User: One tyrosine, on a loop of this Eubacteriales acyl dehydratase, meets both a strand and a helix of a 67-residue minibinder.

The target is: MGESFMNTRRPNLKKFAEIELGMELPEVKKQVTQEIINKYAHASGDMDPQHIDPEFAGQTVFKGTIAHGLLTIAYISEMMANFFKDGWYSGSAMEISFHAPVRPGDTITASGKVKTKKTSGDRGIVTCKVACTNQENASIITGTATALAEL

The starting binder is: VRTKTETLRKTFDDGVTVEIDNRAELEIRDGQKTFRLYLDEVRSDPPADDLPLYVAAALTALFPGEF

Folding the sequences together gives this model.
């Protein structure tokens, strides 16, 4: 059961004092299939044949279907939400560079490491270096993500 | 640099509605894509177990043809 749309309860935040520079976040691993890509295409409304039509996609420079680029943002967000709890999605930020596509059959690992921590007002602000890699350890995305923590 | 600032609302086929107060920026420099996202607040109704996928799906439409 997720949080209610009208949720007024006290935020459940990761404690700032428990976070150390260089600390690694629990990873998120996802196996990406064509079925998942098709479901994402329908949900997002982005039905570009590069994602969903193997014959069309086979004739492109990618030589096959690929996932939507922002699919990996969901995996980073899941990792950040698992660790920072309510400190994610409430005044959060990302900066992500894209290096390679995700293909059906890939296993994507989202990883993160605490890079900086600082206080601002009544909250901790924690920035993590984040990445997604595939099963061959190829870099899919790199960047940073910033979340809130409880002082 | 393409910058979009909006309250994004999307209702999915399963009845979940997400509402996202965001600023999203896409920069392409020397063929390198950089995506910057600032989320002021994310709300869902009903509450969603897989909220990160709903949020990513809703954001995908902001930059048609880019992802």

How do they fit together?

Advisor: All structures and binding effects here are computed, not measured. That tyrosine is the target's Tyr89. The binder's third strand pairs with the target backbone from there to Phe98, while its helix lies against the target's Tyr40, Ala43 and Ala74. Mutated residues below are the binder's, and their partners are the target's. Each mutant is compared with the parent sequence, the best so far.

User: What does Phe35Tyr/Arg36Met/Leu51Ile/Ala56Trp do? Phe35 touches Leu70 and Phe98, Arg36 salt-bridges Glu95, Leu51 meets Tyr89, and Ala56 faces Tyr40 and Ala74.

Advisor: It is predicted to bind much more weakly, with no reliable placement. Crowding at 56 or losing the salt bridge could each contribute.

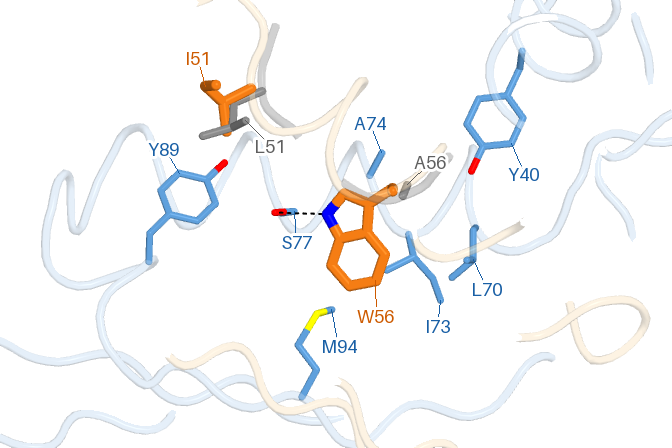
Ala56Trp and Leu51Ile near Tyr40, Ala74 and Tyr89, with old side chains gray, new ones orange and target residues blue. Each close-up shows one of several predicted models, with close polar atoms joined by dashes; the discussion ignores those that don't recur across predictions.

User: And Lys10Met/Phe35Trp/Leu59Thr/Ala61Gly? Besides Phe35's contacts, Lys10 hydrogen-bonds to Ala43's backbone, Leu59 grazes Leu70, and Ala61 grazes Ser44.

Advisor: The modelled interaction gets far weaker, again without a dependable arrangement. Methionine cannot make lysine's bond and glycine may loosen the helix, but neither is isolated.

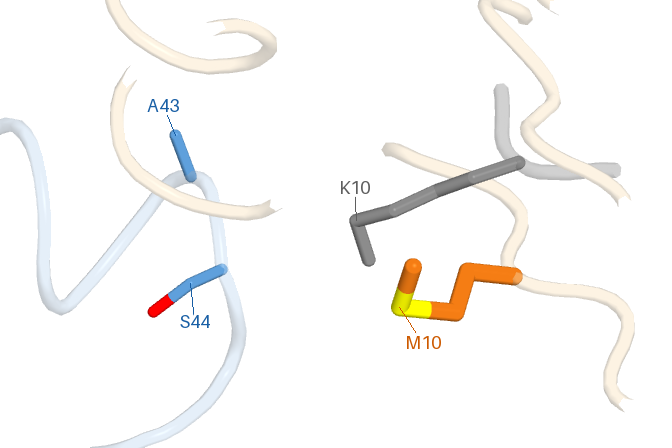
Lys10Met near Ala43 and Ser44, overlaid on the parent's pose.

User: Asp45Trp/Ala56Tyr changes a residue without steady contacts and the alanine facing Tyr40. What follows?

Advisor: The pair is predicted to diminish binding sharply. No trustworthy complex emerges, perhaps because a ring cannot fit at 56.

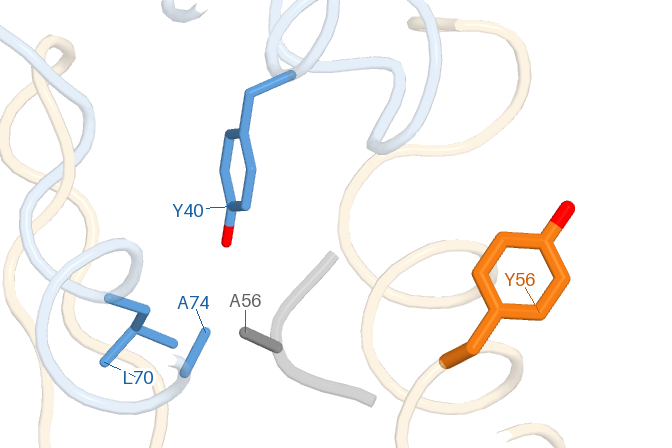
Ala56Tyr near Tyr40, Leu70 and Ala74, overlaid on the parent's pose.

User: What about Ala48Leu/Ala56Leu? Ala48 has no lasting partner, while Ala56 also bonds to Tyr40 through its backbone.

Advisor: This mutant is predicted to bind far more weakly. Leu56 reaches Leu70 and Ile73, but the binder's Pro52 loses Ala74 and its Ala57 loses a bond to Tyr40. The extra bulk probably pries the helix from its seat.

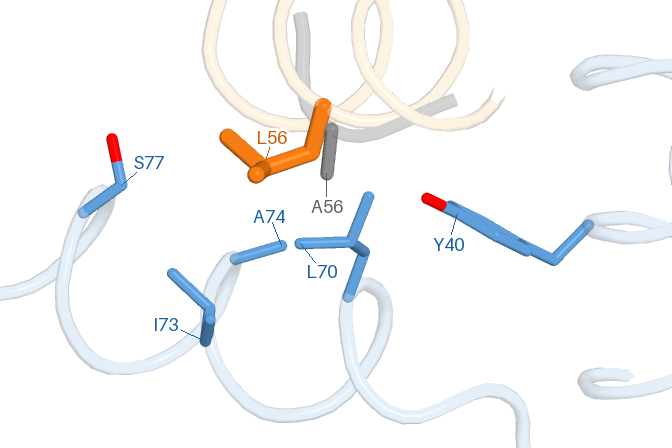
Ala56Leu among Tyr40, Leu70, Ile73 and Ala74.

User: How does Tyr54Gln/Thr60Trp fare? Tyr54 makes no steady contact, and Thr60 bonds to Tyr40 and touches Ser44.

Advisor: The modelled interaction gets stronger, and this becomes the parent sequence. Trp60 lies against Ser44 and Asp46, hydrogen-bonding to the latter. That may help, although Gln54, still without a partner, could matter too.

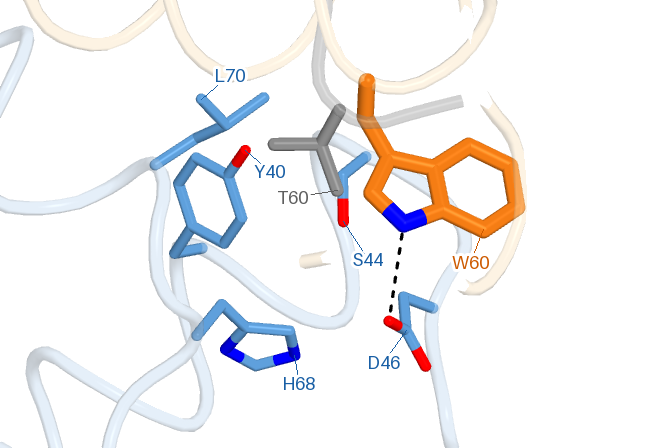
Thr60Trp beside Tyr40, Ser44 and Asp46.

User: Next is Gln32Ile/Phe67Leu. Gln32 bonds to Phe98's backbone, and Phe67 rests against Gly69, Leu70 and Phe98.

Advisor: Predicted binding is essentially unchanged, so the parent stays. Ile32 gives up the bond, while Leu67 retains Leu70 and Phe98. A smaller hydrophobic group seems sufficient there.

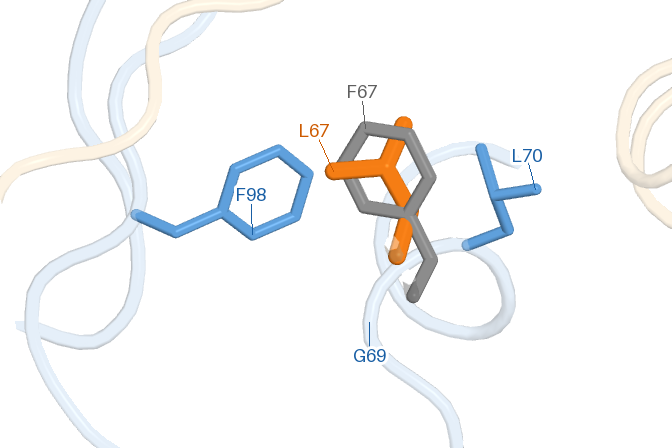
Phe67Leu near Gly69, Leu70 and Phe98.

User: And Leu53Arg/Phe67Leu, changing that same phenylalanine and a leucine now touching Lys39?

Advisor: It is predicted to bind much more weakly. The binder shifts, Arg53 finds no stable partner, and the binder's Phe12 leaves Ala43. Leu67 keeps its hydrophobic partners, so arginine in this background is the likelier cause.

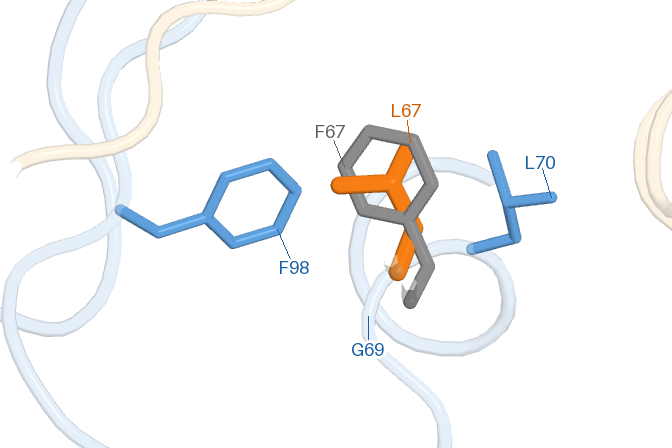
Phe67Leu in this mutant, with Gly69, Leu70 and Phe98.

User: What of Asn22Ala/Leu53Arg/Trp60Thr/Phe67Leu? It adds changes at Asn22, which has no steady partner, and Trp60, which touches Ser44 and Asp46.

Advisor: Together they are predicted to boost binding, and all are carried into the new parent sequence. Arg53 now touches Leu71, despite the like charge of Lys30 nearby, and Thr60 only skims the target. Ala22, restored Thr60 or both apparently alter how the other mutations are accommodated. The contacts don't explain how.

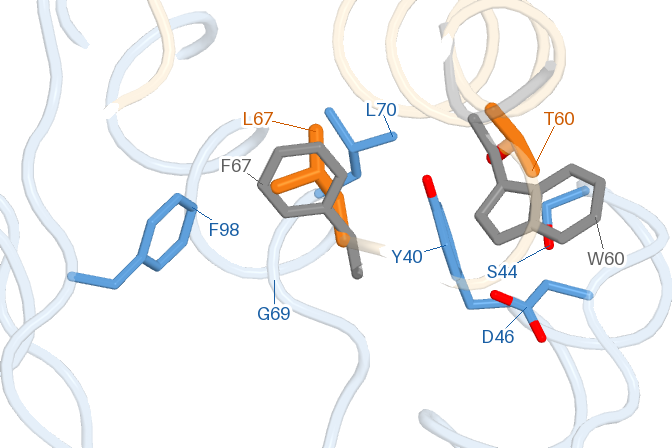
Phe67Leu and Trp60Thr near Ser44, Asp46, Leu70 and Phe98.

User: How about Leu37Trp/Ala57Tyr? Leu37 pairs with Met94 and touches it, and Ala57 sits against Tyr40, Ala43 and Ser44.

Advisor: The modelled interaction gets much weaker. Trp37 extends to Ile73 and Trp88, while Tyr57 loses Ser44 and the backbone bond to Tyr40. Either ring may be too large for a closely fitted surface.

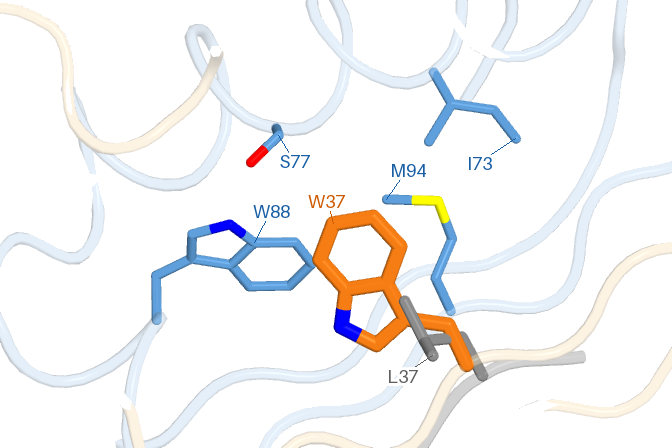
Leu37Trp among Ile73, Trp88 and Met94.

User: Phe12Met/Leu59Lys replaces the residues touching Ala43 and Leu70, respectively. What happens?

Advisor: Predicted binding is greatly diminished, and no credible placement remains. A charge beside hydrophobic Leu70 could be costly, as could losing the ring at 12.

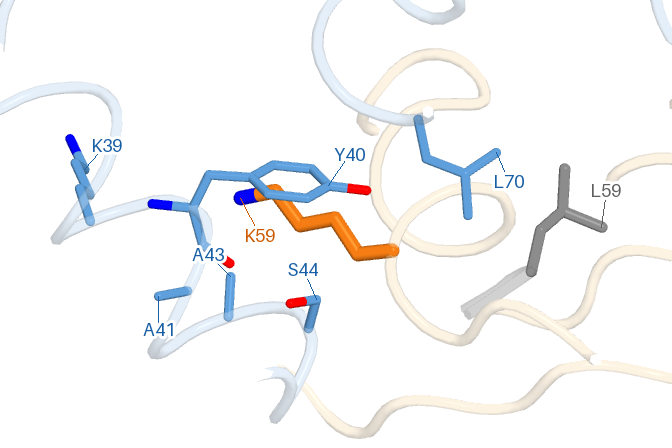
Leu59Lys near Tyr40 and Leu70, overlaid on the parent's pose.

User: And Glu41Leu/Leu67Trp? Glu41 brushes Tyr89 and Ser90, while Leu67 contacts Leu70 and Phe98.

Advisor: This one is predicted to bind more weakly. Leu41 engages Tyr89 and Trp67 adds backbone bonds to His51 and Gly69, but the binder's Phe35 loses Ile73 and its Leu37 loses side-chain contact with Met94. Gains at the edges may disturb the centre.

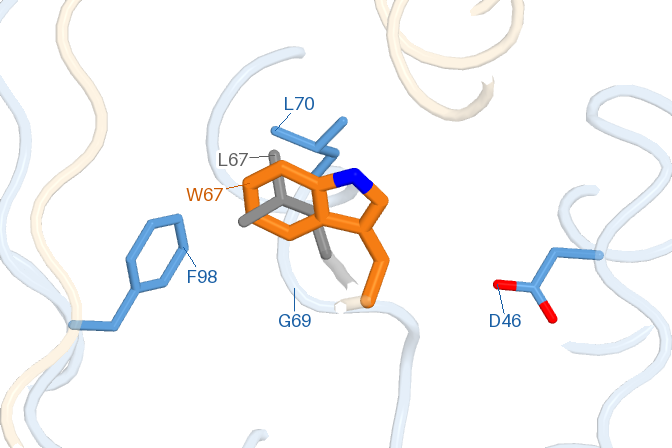
Leu67Trp near Gly69, Leu70 and Phe98.

User: What does Leu37Ile/Asp45Asn do? Leu37 lies against Met94, and Asp45 has no regular partner.

Advisor: The modelled interaction holds about level, and the parent is kept. Ile37 preserves both backbone pairing and side-chain contact with Met94, as suits a similarly sized hydrophobic residue. Asn45 stays unengaged.

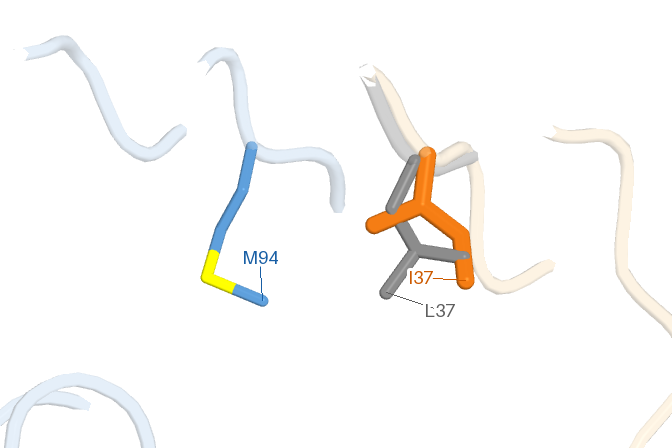
Leu37Ile beside Met94.

User: Consider Phe12Tyr/Leu37Ala/Asp40Thr/Val42Leu. The original residues meet Ala43, Met94, Gly91 and Tyr89, respectively, the last three through backbone bonds.

Advisor: These are predicted to diminish binding severely. Tyr12 loses Ala43, and the backbone bonds at 40 and 42 disappear, though Ala37 keeps Met94. The strand's end probably frays, but no single mutation can be blamed.

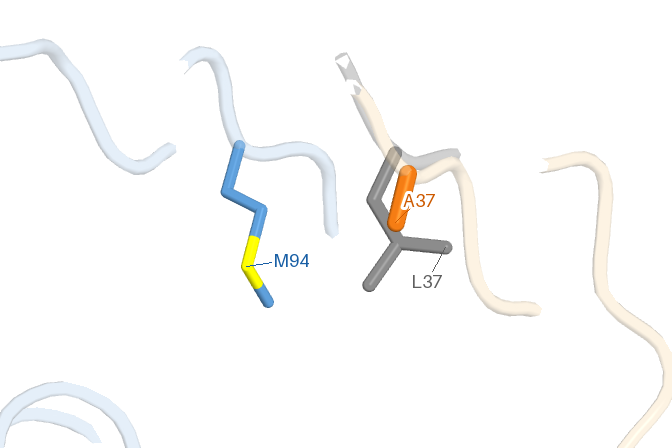
Leu37Ala beside Met94.

User: And Phe12Met/Phe35Leu/Glu41Asp/Arg53Gln? Phe12 touches Ala43, Phe35 now meets Leu70 and Ile73, Glu41 skims Tyr89, and Arg53 contacts Leu71.

Advisor: The modelled interaction gets weaker. Met12 leaves Ala43, Leu35 keeps only its backbone pairing with Ile96, and Asp41 and Gln53 make glancing contacts. Reduced hydrophobic contact may be responsible, though where is unclear.

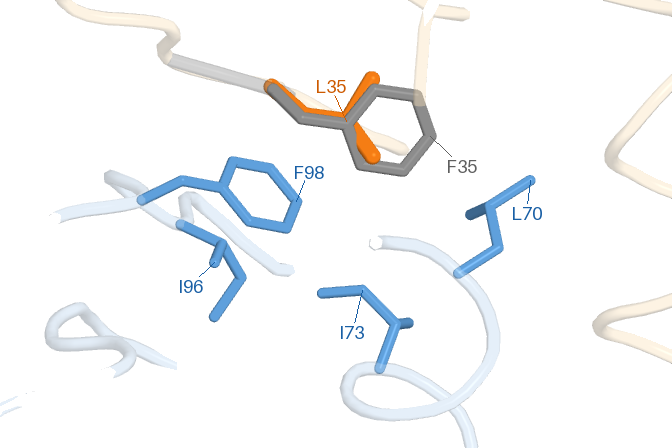
Phe35Leu near Leu70, Ile73, Ile96 and Phe98.

User: What about Phe35Ala/Leu37Ile, at the residues touching Leu70, Ile73 and Met94?

Advisor: It is predicted to bind about as tightly as the parent, which remains in place. Ala35 loses the ring's contacts, but both positions keep their backbone bonds, and the binder's Arg53 gains a salt bridge to Glu78. The ring seems dispensable, unless that bridge compensates, which shifts suspicion in the previous mutant toward its other changes.

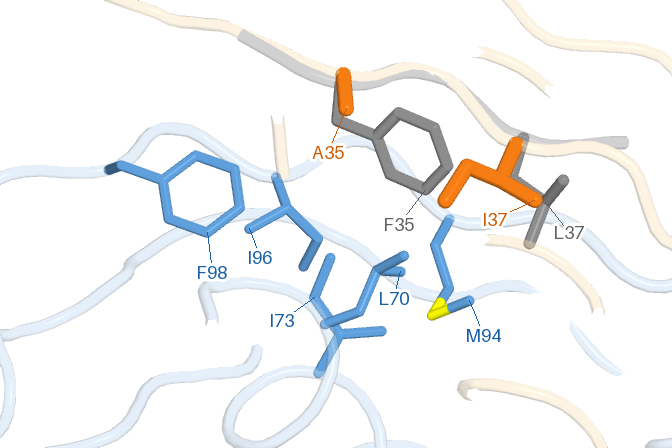
Phe35Ala and Leu37Ile near Leu70, Met94 and Ile96.

User: How does Leu37Trp/Tyr38Ile do? These neighbours touch Met94 and Ala93, respectively.

Advisor: The modelled interaction becomes far weaker. Trp37 reaches Ile73, Trp88 and Ala93 and bonds to Ser92, while Ile38 scarcely meets Ala93. Both mutants with Trp37 fare badly despite its added contacts, suggesting crowding, though each carries another mutation.

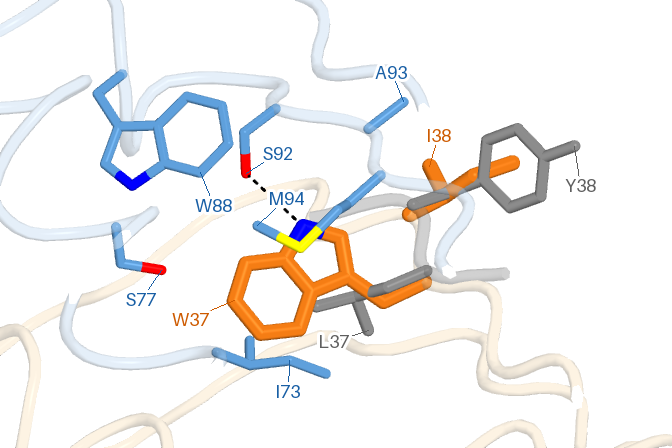
Leu37Trp and Tyr38Ile near Trp88, Ser92, Ala93 and Met94.

User: And Val42Gln/Ala56Glu? Val42 pairs with Tyr89, and Ala56 sits against Tyr40, Leu70 and Ala74.

Advisor: This mutant is predicted to bind much more weakly. Gln42 adds a bond to Trp88's backbone and Glu56 one to Ser77, but these probably cannot repay burying a charge in a tight, largely hydrophobic spot.

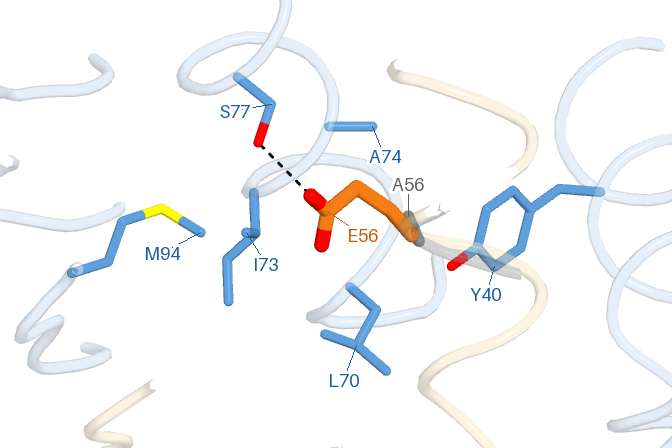
Ala56Glu among Tyr40, Leu70, Ala74 and Ser77.

User: What happens with Phe12Gln/Leu37Ile, changing the partners of Ala43 and Met94?

Advisor: The pair is predicted to diminish binding greatly. Ile37 keeps Met94, whereas Gln12 loses Ala43. Since Ile37 is tolerated in other mutants, losing Phe12 is the likely cause. Its ring may also steady the binder's own fold.

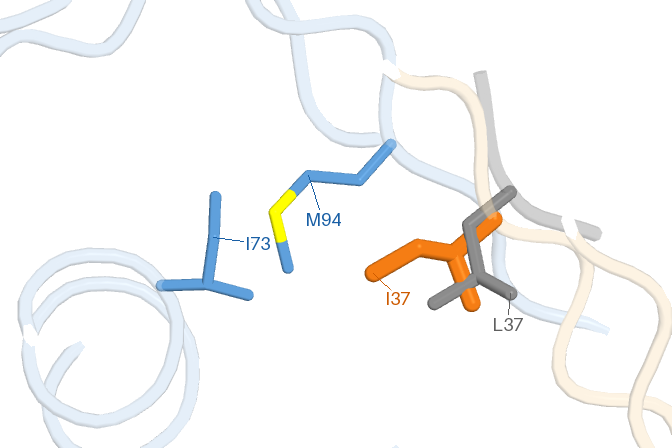
Leu37Ile near Ile73 and Met94.

User: Which design comes out best?

Advisor: The one carrying Asn22Ala/Leu53Arg/Tyr54Gln/Phe67Leu relative to the start. It is predicted to bind far more tightly than the starting binder, with a confidently modelled interface.

Its sequence is: VRTKTETLRKTFDDGVTVEIDARAELEIRDGQKTFRLYLDEVRSDPPADDLPRQVAAALTALFPGEL

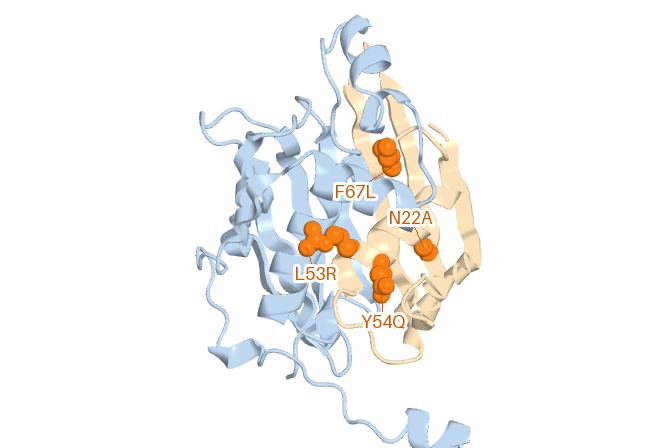
The final complex, with the target pale blue, the binder pale orange and side chains differing from the start as orange spheres.

User: So what does this target want from a binder?

Advisor: The predictions favor a strand, binder positions 33 to 42, paired with the target backbone between Tyr89 and Phe98. Along it they favor leucine or isoleucine at 37 against Met94, while 35 can be as small as alanine. Arg36 opposite Glu95 and Val42 against Tyr89 persist in the best design, though their individual value is unresolved.

On the binder's helix, the predictions favor alanine at 56 and 57, close against Tyr40, and leucine at 59 beside Leu70. Elsewhere they favor phenylalanine at 12 against Ala43, and leucine or phenylalanine at 67 against Leu70 and Phe98. Arginine at 53 depends on its background.

They argue against enlarging 56 or 57, placing tryptophan at 37, putting charge at 56 or 59, and replacing Phe12. Because mutations come in groups, these are inferences, firmest at 12 and 56, where every mutant is predicted to bind more weakly.